Substitutions in a minibinder against the small FeS subunit of nicotinate dehydrogenase

The target is the small iron-sulfur subunit of a Spirochaetota nicotinate dehydrogenase, or possibly one domain of it.

Target sequence: MNIEFFLNGNLQRIAITSVQRAFDVLVDQCGIKSLSEICPDSECSNCLILYDGRLVQSYILPAFLLRERHIETIENFTKSKEYGILSAEFDKEGLLSCAYCNNSLMLVAIHLIQRSLSPSWHEISDILASLHCSHIDPRAFADALSKVIQQLPIARKTP

Starting binder, 63 residues: MKNKILKRLEYVAKAIKLIGFKLPTEDFIEIAIDIVKEEDEDAKDYSDDEIEEAFLEIFKKLN

The target site includes helical F64 and L65, strand residues M1, Y51, R54 and R69, and loop residues such as S18, I60, L61, P62 and R67. All structures and outcomes here are computed predictions, not assay measurements. Each design makes one substitution in the baseline, the best binder so far, and is compared with it.

1. What does E39D do in the binder's second helix? Result: Predicted stability is essentially unchanged, and the baseline stays. E39 rests against target S18 and hydrogen-bonds to both its backbone and side chain. The shorter aspartate keeps only the side-chain bond, which appears to suffice.

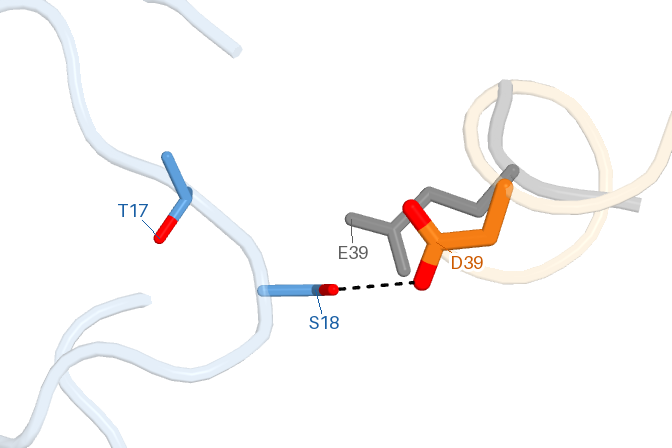
E39D beside target T17 and S18, with the old side chain gray, the new one orange and target residues blue. Only one of the repeated predictions is pictured each time, with dashes for its possible hydrogen bonds; the description keeps to bonds found in a majority of the models.

2. How does I31E, in the same helix, fare? Result: It is predicted to destabilize the complex greatly and is discarded. I31 lies against target F64, L65 and R67, whereas the glutamate design cannot be placed reliably. A charge probably suits this largely nonpolar patch poorly.

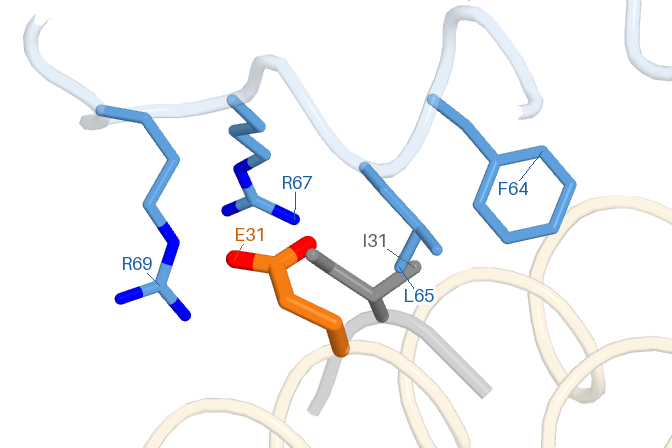
I31E with target F64, L65, R67 and R69.

3. What follows from Y11H in the first helix? Result: Strong destabilization is predicted, so tyrosine stays. Y11 contacts target P62 and F64, but with histidine no dependable binding arrangement emerges. The smaller, more polar ring may be a poor replacement on this surface.

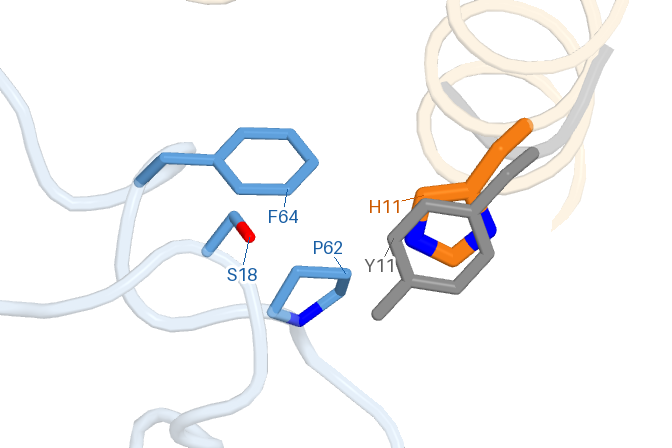
Y11H with target S18, P62 and F64.

4. What about I31N, which is polar but uncharged? Result: This substitution is predicted to destabilize the complex and is dropped. Asparagine only grazes target F64, L65 and R67, against which isoleucine sits snugly, and binder I16 loses target L65. The position seems to need nonpolar bulk.

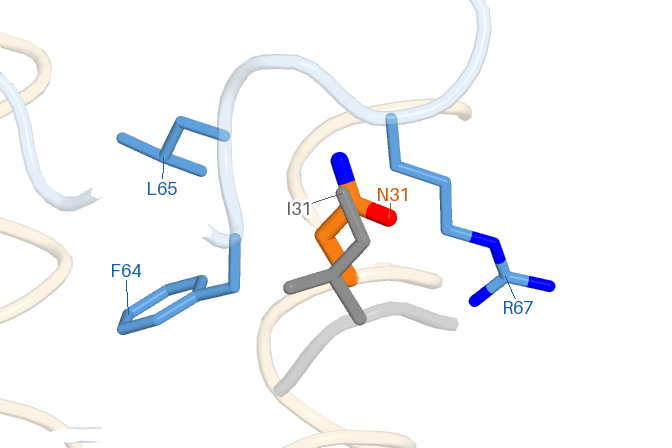
I31N with target F64, L65 and R67.

5. How does L18F affect the complex? Result: The prediction is destabilization, so the baseline holds. Leucine and phenylalanine both meet target I60, so the ring finds no new partner. Elsewhere, binder E38 loses its hydrogen bond to the target M1 backbone, which may contribute.

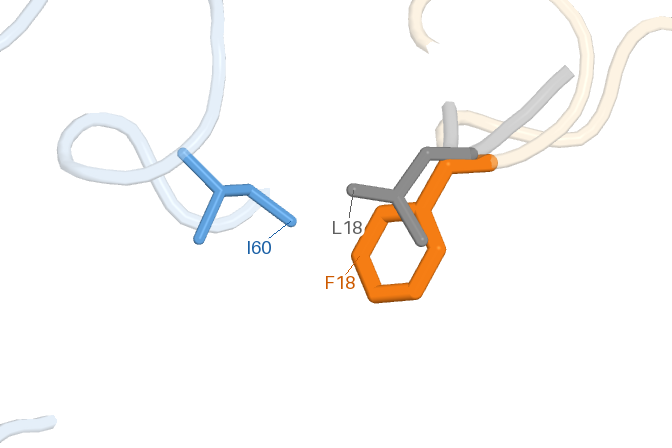
L18F beside target I60.

6. What happens with V12S in the first helix? Result: Serine is predicted to destabilize the complex and is not kept. V12 presses against target F64, which serine scarcely reaches, and binder F21 loses target Y51. A small hydroxyl group likely covers the aromatic ring less well than valine's methyl groups.

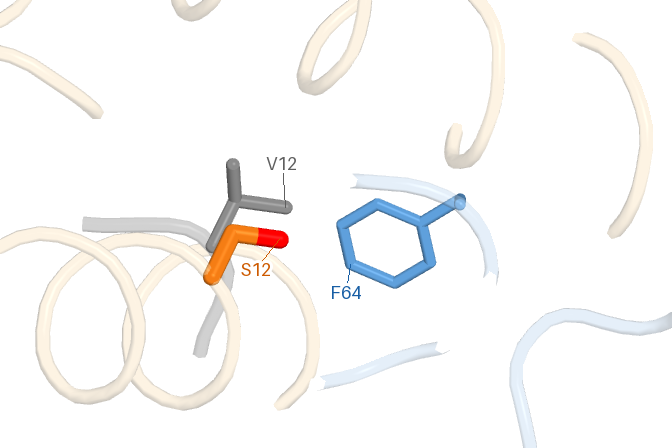
V12S beside target F64.

7. What does I19S do at the end of that helix? Result: Predicted stability stays about level, leaving the baseline in place. Isoleucine contacts target Y51, V56 and L61, while serine merely brushes I60, L61, P62 and L65. Binder Y11 trades target F64 for a hydrogen bond to the S18 backbone, and binder I16 gains F64. Meanwhile, binder L18 loses target I60 and binder G20 its bond to target R54. These changes may offset each other.

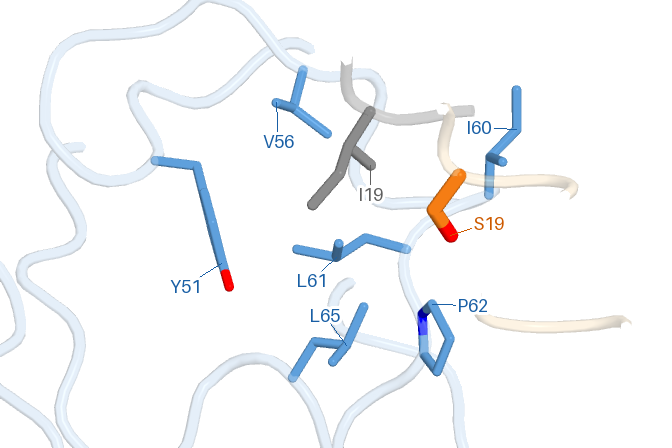
I19S with target Y51, V56, I60, L61, P62 and L65.

8. And I19A? Result: Alanine is predicted to stabilize the complex, and this design becomes the baseline. Of isoleucine's partners, only target L61 remains. Binder Y11 leaves target F64 and hydrogen-bonds to R21 and the S18 backbone, while binder F21 gains target L65. Binder F28 and I31 lose target R69 and R67, respectively. A small residue may let the helix settle differently, with alanine suiting both the helix and target L61 better than serine does.

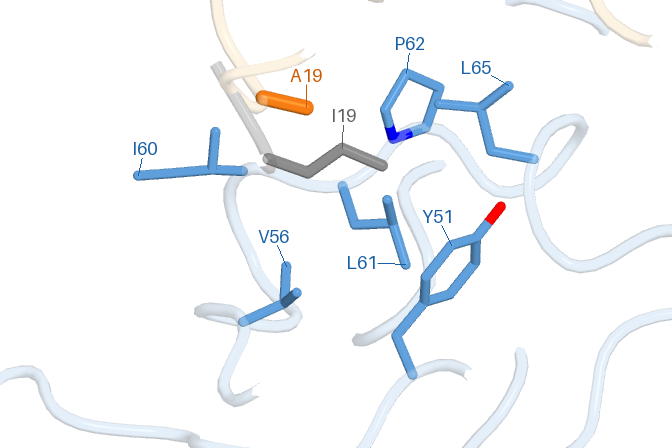
I19A with target Y51, V56, I60, L61, P62 and L65.

9. How does I16F, in the first helix, compare? Result: It is predicted to destabilize the complex severely and is rejected. I16 now nestles against target F64 and L65, but the phenylalanine design has no trustworthy placement. The ring may be too large for the space.

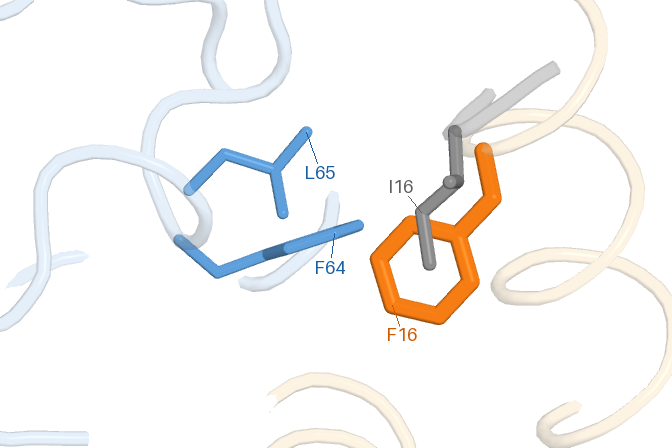
I16F with target F64 and L65.

10. What is the effect of I16Y? Result: Severe destabilization is again predicted, and isoleucine stays. In place of the fit against target F64 and L65, no reliable arrangement appears. The outcome with both rings suggests a problem of shape that a hydroxyl cannot relieve.

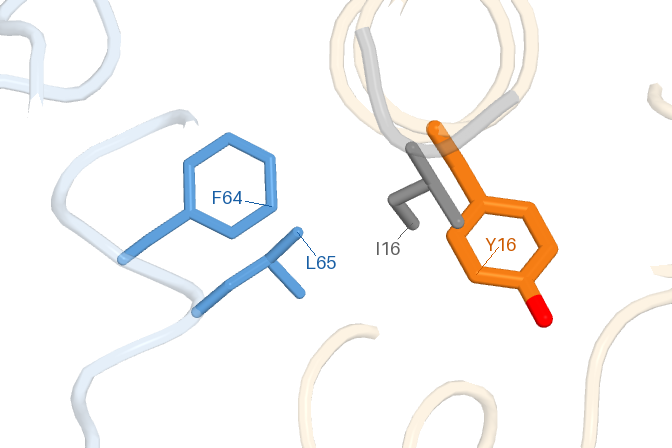
I16Y with target F64 and L65.

11. What does L18A do? Result: The substitution is predicted to stabilize the complex and joins I19A in the baseline. Alanine only skims target I60, which leucine contacts fully, and binder Y11 loses its hydrogen bond to target R21. These losses do not explain the gain, though alanine's preference for helices may help.

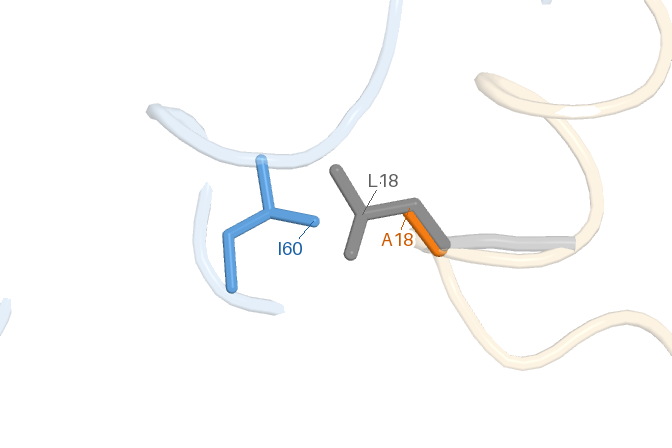
L18A beside target I60.

12. How does A32T fare in the second helix? Result: A large destabilization is predicted, so alanine remains. Neither residue contacts the target consistently, and binder I31 even regains target R67, so the contacts offer no explanation. Threonine, branched near the backbone, may disturb the binder's own fold.

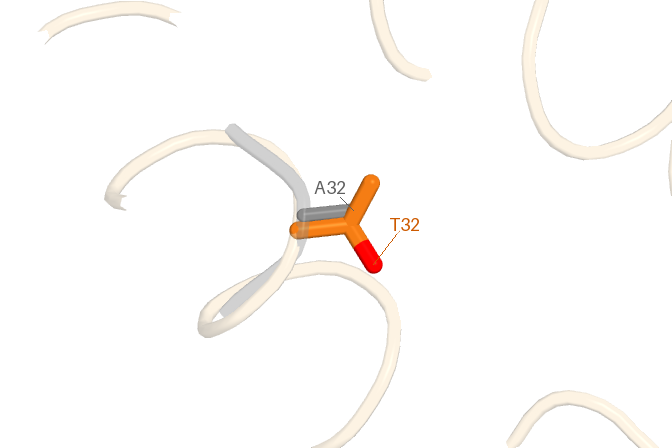
A32T, with no target residue near enough to draw.

13. What comes of I31D? Result: Aspartate is predicted to destabilize the complex sharply and is set aside. It exchanges isoleucine's contact with target F64 for L65 and salt bridges to R67 and R69. Binder I16 also loses F64, and binder Y11 shifts from target S18 and V19 to P62. The salt bridges apparently cannot replace nonpolar cover of F64.

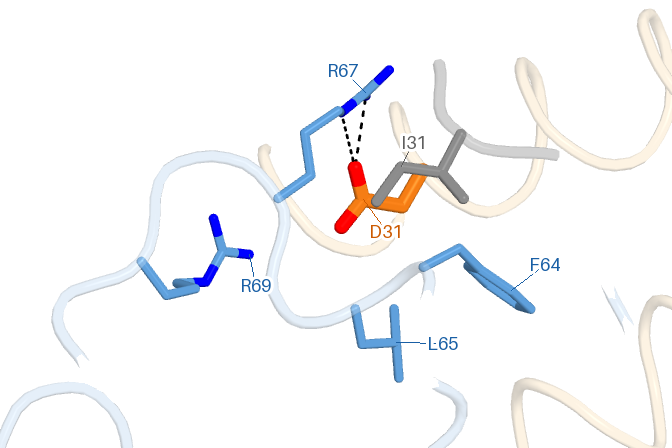
I31D with target F64, L65, R67 and R69.

14. What does D34E do in the second helix? Result: The longer acid is predicted to destabilize the complex, so D34 stays. Glutamate retains the salt bridge to target R67 and adds contact with target M1. Binder E30 also pairs with R67, but binder G20 loses its backbone hydrogen bond to target R54. The extra length may shift the binder unfavorably.

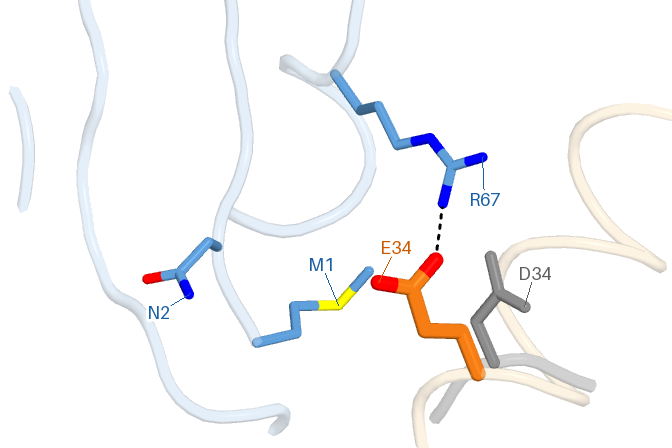
D34E with target M1, N2 and R67.

15. How does Y11L affect the complex? Result: Major destabilization is predicted, and the design is dropped. Tyrosine hydrogen-bonds to the target S18 backbone and leans on target V19. With leucine, the binder sits differently and this position meets target H132. As with histidine, the outcome suggests that tyrosine's large ring and hydroxyl help orient the binder.

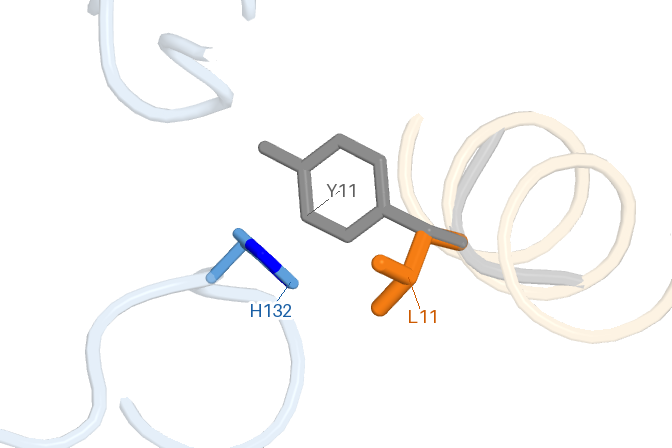
Y11L beside target H132, with the old binder laid onto the new pose.

16. What about A18H? Result: It is predicted to be roughly neutral, and the baseline keeps alanine. Histidine makes fuller contact with target I60 without evident benefit. That contact seems to matter little, and size alone does not account for the outcomes at this position.

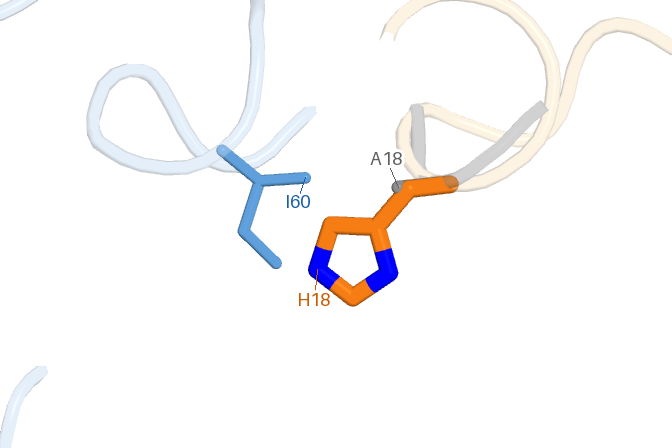
A18H beside target I60.

17. What follows from R8E in the first helix? Result: The charge reversal is predicted to destabilize the complex and is not adopted. Arginine only brushes target S18, whereas glutamate hydrogen-bonds to it. The new bond does not explain the decline, which might reflect an altered charge balance.

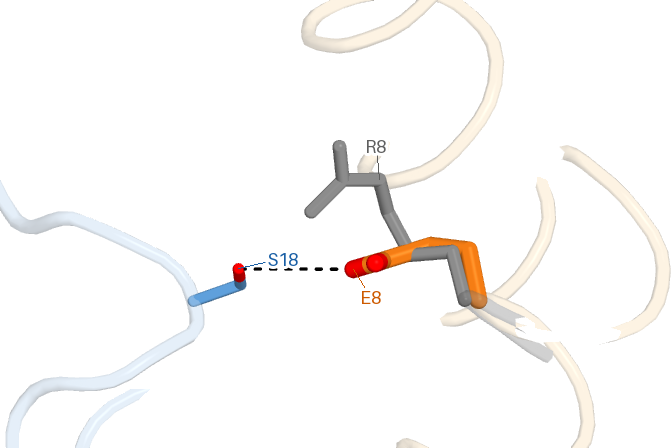
R8E beside target S18.

18. What does D34N do? Result: Asparagine is predicted to destabilize the complex greatly, so the baseline stands. The salt bridge to target R67 gives way to glancing contact with M1 and R67. As with D34E, binder E30 pairs with R67 and binder G20 loses its bond to target R54. The larger penalty here suggests that the negative charge matters.

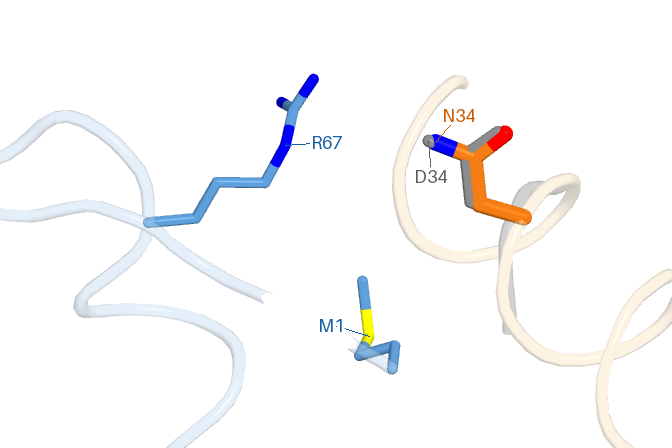
D34N with target M1 and R67.

The best binder overall is design 11, carrying L18A and I19A. It is predicted to form a much more stable complex than the starting binder, and its interface is modelled with confidence.

Final sequence: MKNKILKRLEYVAKAIKAAGFKLPTEDFIEIAIDIVKEEDEDAKDYSDDEIEEAFLEIFKKLN

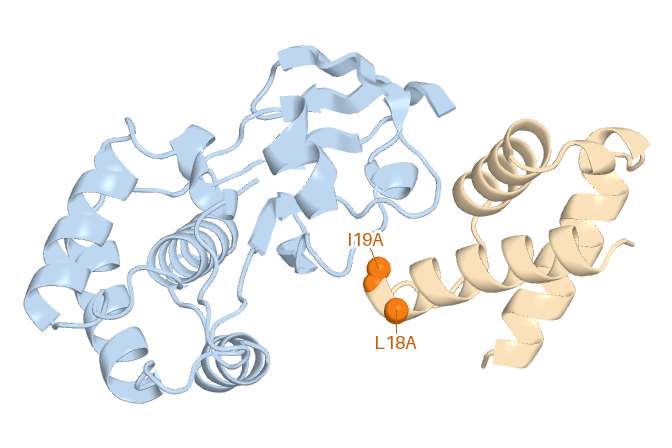
The whole final complex, with the target pale blue, the binder pale orange and side chains that differ from the start as orange spheres.

For this target, the predictions favor aliphatic side chains around its F64 and L65, supplied by binder V12, I16 and I31. They also favor Y11 against target S18 and V19, a short acid at binder position 34 facing target R67, and alanine at binder positions 18 and 19 near target I60 and L61. At binder position 39, either acid serves target S18.

Other modelled contacts, at positions never substituted, complete the interface. Binder A15 meets target P62, F21 and F28 lie against target L65, G20 and D27 engage target R54 and R69, respectively, and I35 and E38 contact target M1.

The predictions argue against polar residues at binder positions 12 and 31, aromatic rings at 16, phenylalanine at 18, histidine or leucine at 11, glutamate at 8, threonine at 32, and lengthening or neutralizing D34. An added hydrogen bond or salt bridge does not by itself promise a more stable complex.